Client: The target is a Clan AA aspartic protease from a Chloroflexota bacterium.

Target sequence: MLTGRINNLQARVTVEILDSNGQSNPIEVLLDTGFDGQLSLPVFVVRQFNLGRGILRFGELADGTQVQFMSYRATVLWDGQRRQVEVIESGNDPLLGMELLLGSRVTLEVRDGGPVTITPLP

Starting nanobody sequence: EVQLQASGGGLVQAGGSLRLSCAASRSLSAYFATGWYRQAPGKQRELVASITSLGITNYPDSVKGRFAISRDNAENTVYLQMNSLKPEDTAVYYCNTLSFSGRQFWGQGTQVTVSS

Co-folded model of the target and the binder:
Amino acid sequence: MLTGRINNLQARVTVEILDSNGQSNPIEVLLDTGFDGQLSLPVFVVRQFNLGRGILRFGELADGTQVQFMSYRATVLWDGQRRQVEVIESGNDPLLGMELLLGSRVTLEVRDGGPVTITPLP
Amino acid sequence: EVQLQASGGGLVQAGGSLRLSCAASRSLSAYFATGWYRQAPGKQRELVASITSLGITNYPDSVKGRFAISRDNAENTVYLQMNSLKPEDTAVYYCNTLSFSGRQFWGQGTQVTVSS
Repeated sequence: MLTGRINNLQARVTVEILDSNGQSNPIEVLLDTGFDGQLSLPVFVVRQFNLGRGILRFGELADGTQVQFMSYRATVLWDGQRRQVEVIESGNDPLLGMELLLGSRVTLEVRDGGPVTITPLP
Repeated sequence: EVQLQASGGGLVQAGGSLRLSCAASRSLSAYFATGWYRQAPGKQRELVASITSLGITNYPDSVKGRFAISRDNAENTVYLQMNSLKPEDTAVYYCNTLSFSGRQFWGQGTQVTVSS
């Protein structure tokens, strides 16, 4: 089970990410149902956590133009188990996305300080 | 699904300026890229500007130096500043956002007409 809180109308949960040395690094991430990847981290966080060698990825614009971004393979603690995830390097707040939430029940009590929980579906 | 609303089009004389707005129904920080496209009658839709989540911009040569894309994350809005407009810039302008998984979401178009 992952847990977090509602603050300022945002649902934030703590995710523990293992760095390339196997050390756990907790980070607060925004739960964003509009983000269809797994995790997104700012460049400076990716460097701080030493996530290892990056992988160059490409997105294709509507006219076929290729635009690059960097991703990383990382391990998170998910329901007390190690899970390999893709971390996308971005210039924004840390995000937790729908691809990582797949197979989970997300429960929010939407009030100031309200709990956020993420549990597996049967 | 993000909904996009493009506005700010109109009639302008050659050499004039316009600013288009693309308002998103949810945070644009969740998307890899937002862009402006245009389509003139009988032509294919073409990219005129894009901006990524890292703030990297891209322009085709036909508009480079005349058009500028910018993003306001607080307003969930992307702008296209169009300067030194030419009759060849006459088109319907569309905004589009691209998710990190490659899904595309289109707004309704706004007409830009540049008279000589």

Consultant: All structures and outcomes here are computed predictions, not laboratory measurements.

Client: What does Q104H do in the binder's CDR3?

Consultant: It is predicted to be helpful. Glutamine rests against the target's A62, while histidine also reaches L61 and hydrogen-bonds to the backbone of E60. A ring that can both pack and bond probably suits this stretch. The mutant becomes the parent sequence, the basis for further changes and comparisons.

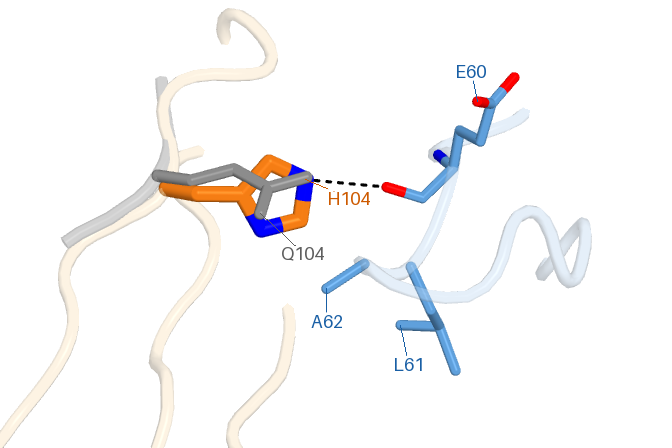
Q104H is shown with the old side chain gray, the new one orange, and target residues E60, L61 and A62 blue. Here and below, any dashes link polar atoms that lie close in one sampled model; some don't hold up in repeat predictions, and the text doesn't count them.

Client: How about R26Q+L54A+L98K?

Consultant: That ranks far worse, so the parent sequence stays. R26 in CDR1 hydrogen-bonds to target T33, L54 in CDR2 touches target S90, and L98 in CDR3 touches target G59. None of their replacements holds a stable contact, and binder H104 loses its hydrogen bond too. The blame cannot be assigned to one change.

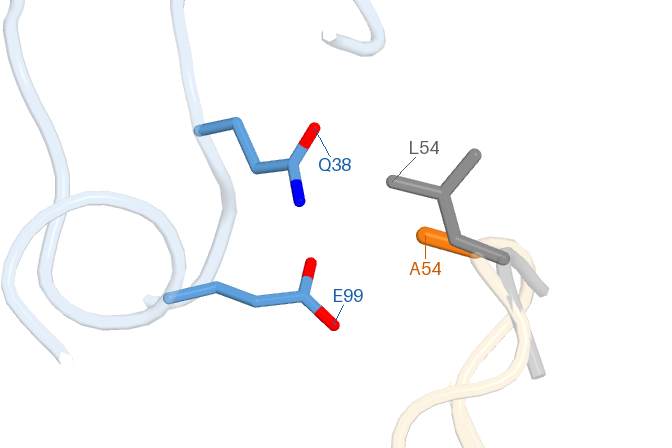
L54A is shown with target Q38 and E99, the old binder overlaid on the new pose.

Client: And S27K+S50G+L54V?

Consultant: It ranks about the same and is not kept. In CDR1, K27 trades serine's faint contact with target D32 for packing on target L30 and a salt bridge to D93. In CDR2, G50 loses a marginal contact with target L61, and V54 meets target F69 instead of S90. A new salt bridge evidently does not guarantee a net gain.

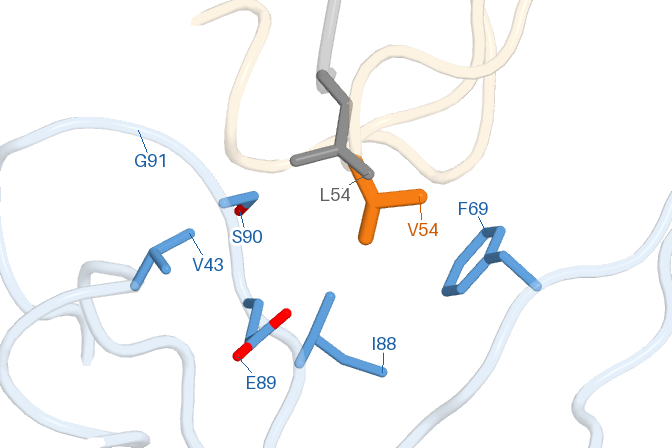
L54V appears with target residues including F69, I88 and S90.

Client: What happens with A30G in CDR1?

Consultant: This mutant is a better predicted binder and becomes the parent sequence. Alanine packs against target F35, whereas glycine only grazes D32, G34, F35 and L95. The gains lie elsewhere: binder R26 forms a salt bridge with target D32, binder Y31 settles on target G34, and the backbone of binder F100 bonds to target D36. Removing the methyl group may let the loop sit closer.

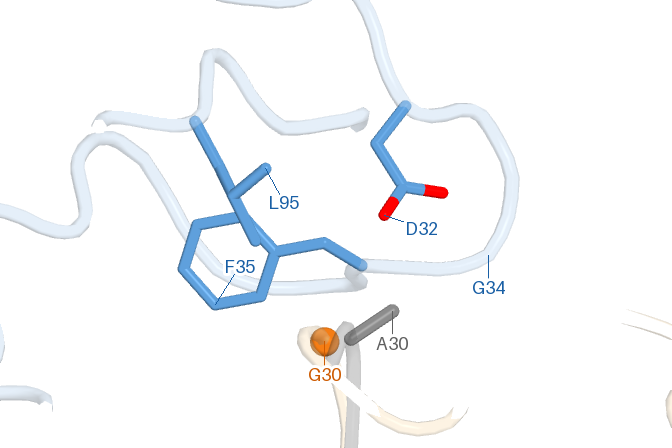
A30G is shown among target D32, G34, F35 and L95.

Client: What about F100L in CDR3?

Consultant: It is predicted to be very harmful and is dropped. Phenylalanine lies against the target's hydrophobic F35, F69 and I88. Leucine keeps the backbone bond to target D36 and adds contacts such as G37 and R57, but loses F69. Binder Y31 and F32 also lose packing. A broad aromatic ring seems to fill this patch better.

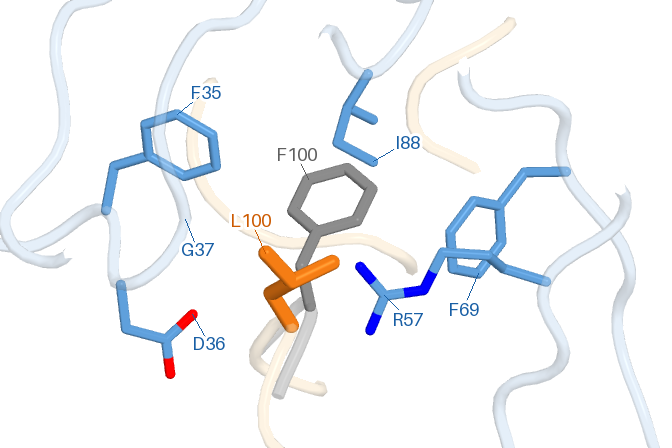
F100L is drawn with target F35, D36, G37, R57, F69 and I88.

Client: How does G30D+S99V+F100N fare?

Consultant: It ranks far worse and is discarded. Where glycine has no side chain, D30 puts a negative charge near target D32, and binder R26 loses its salt bridge there. V99 lacks the hydroxyl for serine's bond to target D36, and N100 retains only target F35. Any of these could contribute.

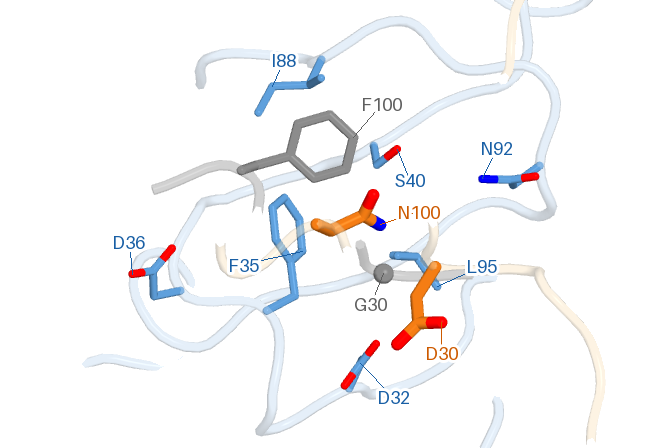
F100N and G30D appear with target residues including D32, F35, D36 and I88.

Client: What does S29A do in CDR1?

Consultant: It is predicted to be harmless, but brings no gain and is not kept. Alanine packs against target N92 as serine does, and bonds to it through the backbone. The hydroxyl appears dispensable.

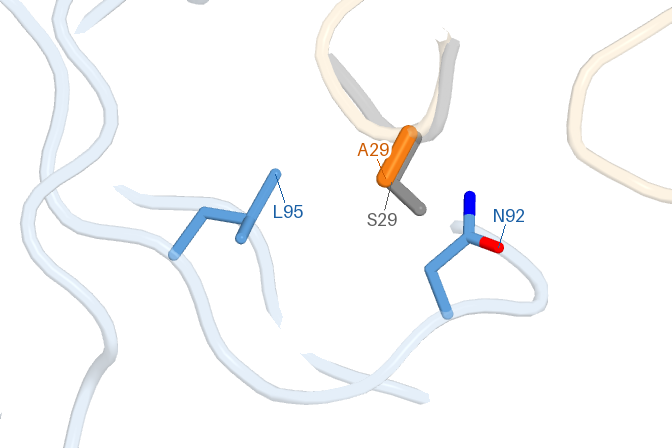
S29A is shown with target N92 and L95.

Client: And S29H+T52F+H104I?

Consultant: That is a much poorer predicted binder, so the parent sequence stands. H29 still meets target N92, and F52 in CDR2 firms up threonine's slight contact with target V67. But I104, whose side chain cannot hydrogen-bond, loses target E60 and L61, and binder R26 loses its salt bridge. These losses may explain the drop, though no change is isolated.

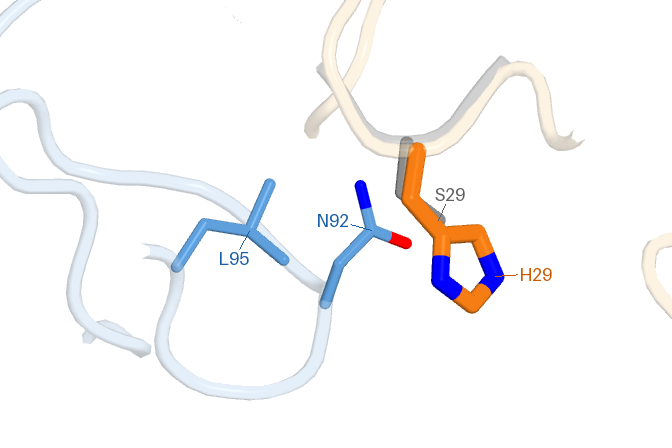
S29H is drawn beside target N92 and L95.

Client: What about G30R?

Consultant: It ranks far worse and is set aside. Arginine turns glycine's light contacts into packing on target D32, G34 and F35, and makes a salt bridge with D32. However, binder R26 loses its links to target D32 and T33, and binder Y31 comes off G34. The long side chain seems to displace its neighbours.

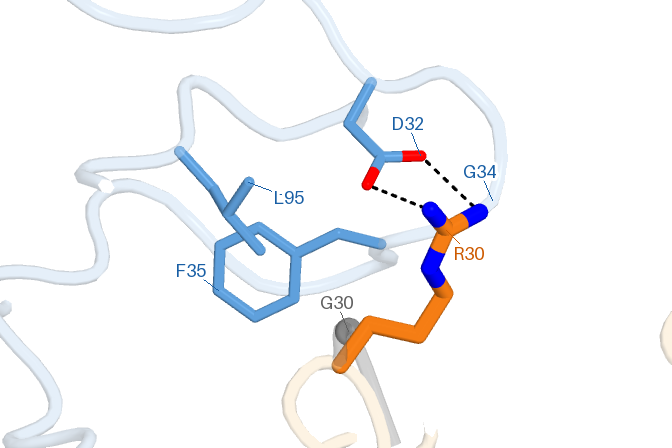
G30R appears with target D32, G34, F35 and L95.

Client: How does F32P+L54F+H104Q compare?

Consultant: The combination is predicted to be very harmful and is not kept. In CDR1, F32 spans target G59, V67 and F69, but proline reaches only F69. F54 moves from target S90 to M70 and E89. Q104 loses target L61 yet keeps the E60 backbone bond, so that bond is not unique to histidine.

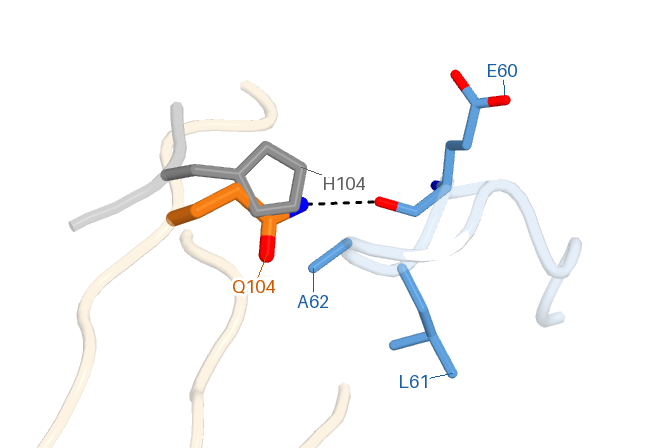
H104Q is shown with target E60, L61 and A62.

Client: And F32P alone?

Consultant: It ranks worse and is also dropped. Proline again keeps only target F69, while binder R26 loses its bond to target T33 and binder Y31 leaves G34. Proline's constrained backbone may reshape CDR1. The milder drop suggests that L54F, H104Q or both add to the harm in the previous mutant.

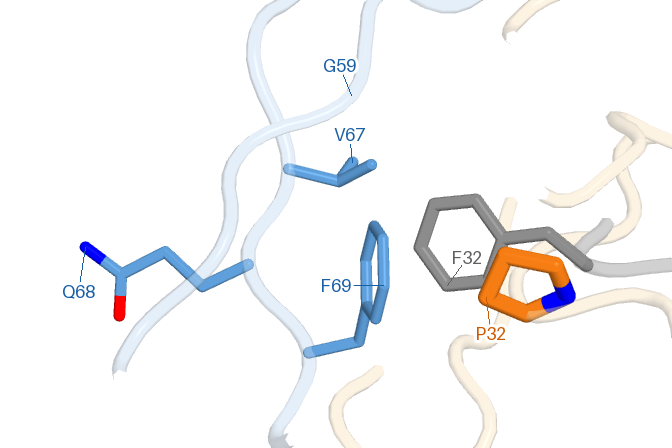
F32P is drawn with target G59, V67, Q68 and F69.

Client: What does L98N do?

Consultant: The ranking is essentially unchanged, and the parent sequence stays. Leucine's packing on target G59 and L61 gives way to a hydrogen bond with the E60 backbone, apparently an even trade.

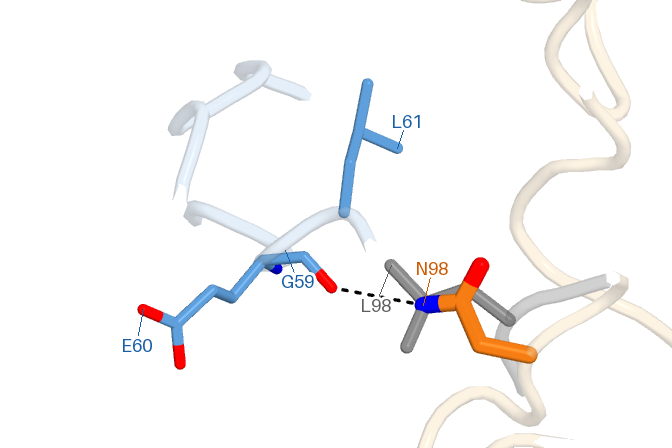
L98N appears beside target G59, E60 and L61.

Client: How about G30I?

Consultant: It gives a poorer predicted binder, so glycine remains. Isoleucine packs against target F35, which glycine only brushes, but binder R26, S29 and Y31 lose contacts with target T33, N92 and G34, respectively. Bulk here again seems to unseat the loop, even without a charge.

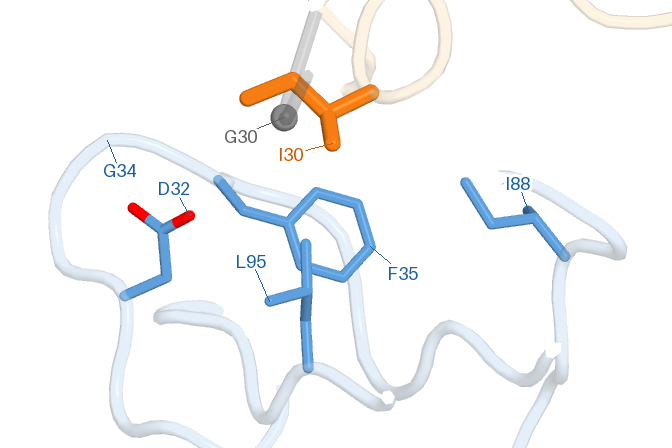
G30I is shown with target D32, G34, F35, I88 and L95.

Client: What happens with S29A+F32L+F100Y?

Consultant: This mutant ranks better and becomes the parent sequence. A29 adds a backbone bond to target N92. L32 gives up target G59 but stays on the hydrophobic V67 and F69. Y100 preserves phenylalanine's contacts with target F35, F69, I88 and D36. Elsewhere, binder T52 and L98 gain packing on target V67 and E60, and binder S53 bonds backbone to backbone with target G91. S29A alone is neutral, which hints at the other changes or their combination, but neither can be credited individually.

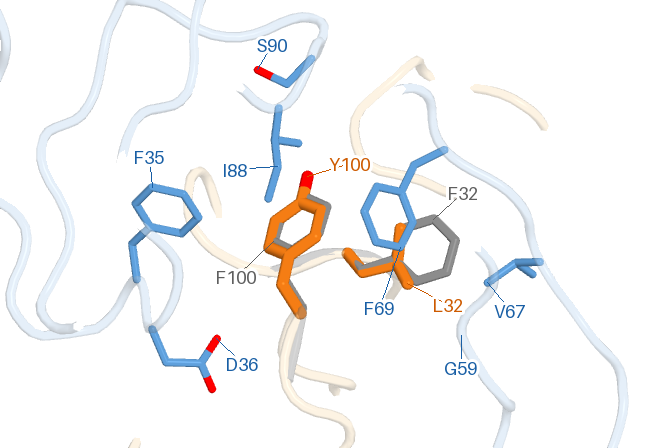
F100Y and F32L are drawn with target residues including F35, V67, F69 and I88.

Client: And G30L?

Consultant: It is predicted to be very harmful and is discarded. Leucine presses on target D32, G34 and F35, where glycine makes little contact. Binder R26 loses its bond to target T33, and binder Y31 loses both its bond and its packing with target G34. Crowding is again the likely cause.

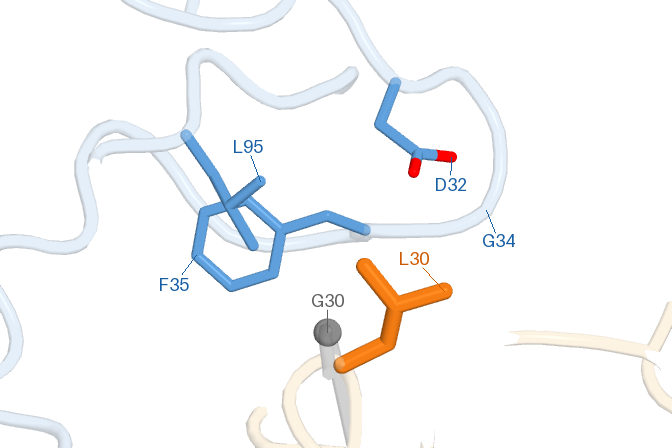
G30L appears among target D32, G34, F35 and L95.

Client: What about S53N in CDR2?

Consultant: It ranks about level with the parent sequence and is not adopted. Serine bonds through its backbone to target G91. Asparagine also bonds to the G91 backbone, adds a bond to target N92 and touches S90. The extra contacts bring no clear gain, for reasons the structure leaves open.

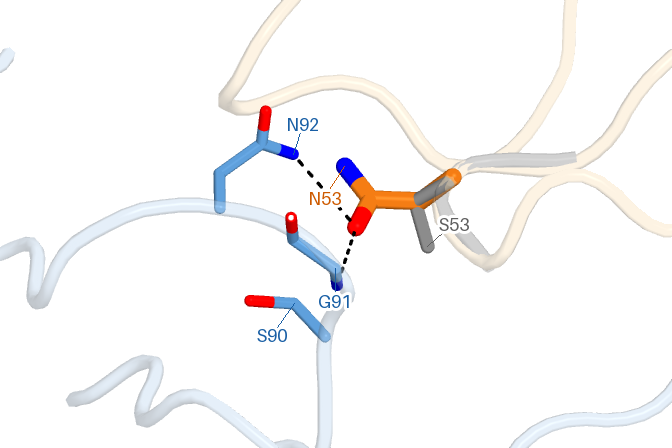
S53N is shown with target S90, G91 and N92.

Client: How does L32I+N96S+H104Y fare?

Consultant: It is a far poorer predicted binder and is dropped. I32 loses target V67, and S96 in CDR3 loses a glancing contact with target A62. Y104 contacts target E60 and L61 more extensively than histidine does, but binder A29 loses its bond to target N92 and binder Y31 its packing on G34. A disturbed CDR1 may outweigh the local gain, though the responsible change is uncertain.

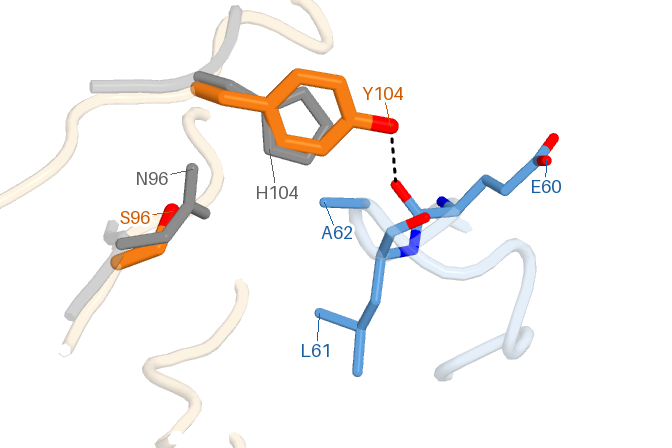
H104Y and N96S are drawn with target E60, L61 and A62.

Client: What does L98V do?

Consultant: It is predicted to be harmless, with no gain, so leucine stays. Leucine lies along target G59, E60 and L61, while the shorter valine only skims E60. Binder L32 and Y37 pick up target G59 and D63, which may compensate.

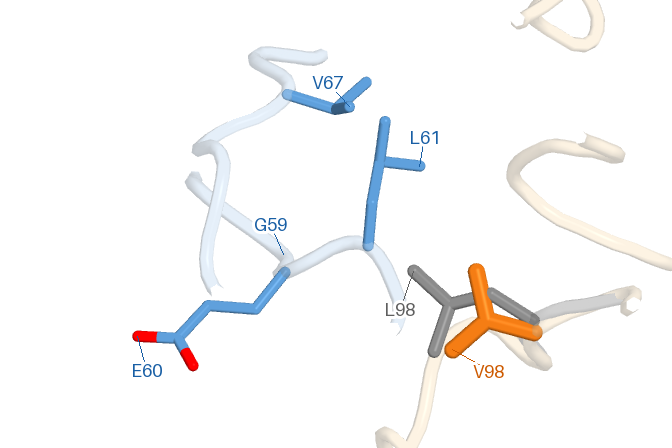
L98V appears with target G59, E60, L61 and V67.

Client: Which design comes out best overall?

Consultant: The one carrying S29A+A30G+F32L+F100Y+Q104H. It ranks far better than the starting nanobody, and its interface is predicted with confidence.

Final sequence: EVQLQASGGGLVQAGGSLRLSCAASRSLAGYLATGWYRQAPGKQRELVASITSLGITNYPDSVKGRFAISRDNAENTVYLQMNSLKPEDTAVYYCNTLSYSGRHFWGQGTQVTVSS

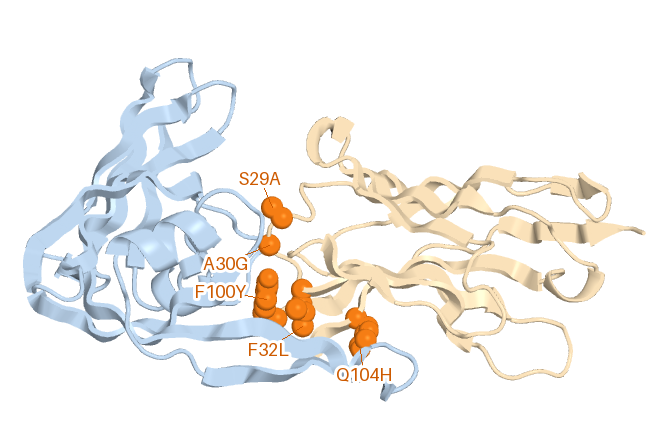
The final complex is shown with the target pale blue, the binder pale orange, and side chains that differ from the start as orange spheres.

Client: So what does this target want from a binder?

Consultant: In CDR1, the predictions favor glycine at 30, apparently so that R26 can reach target D32 and T33, and Y31 can lie on target G34. They favor an aromatic ring at binder position 100 against target F35, F69 and I88, and phenylalanine or leucine at 32 against target V67 and F69. At 104, histidine is preferred to glutamine along target E60 to A62.

Binder S99, S101 and R103 supply polar partners for target D36, while framework Y37, L47 and W106 cover target L61 to D63, although no mutant isolates their roles. Binder positions 29, 53 and 98 tolerate modest substitutions.

The predictions argue against bulk or charge at 30, proline at 32 and leucine at 100. A new contact is best avoided when it costs CDR1 its existing hold on the target's D32 to G34 loop.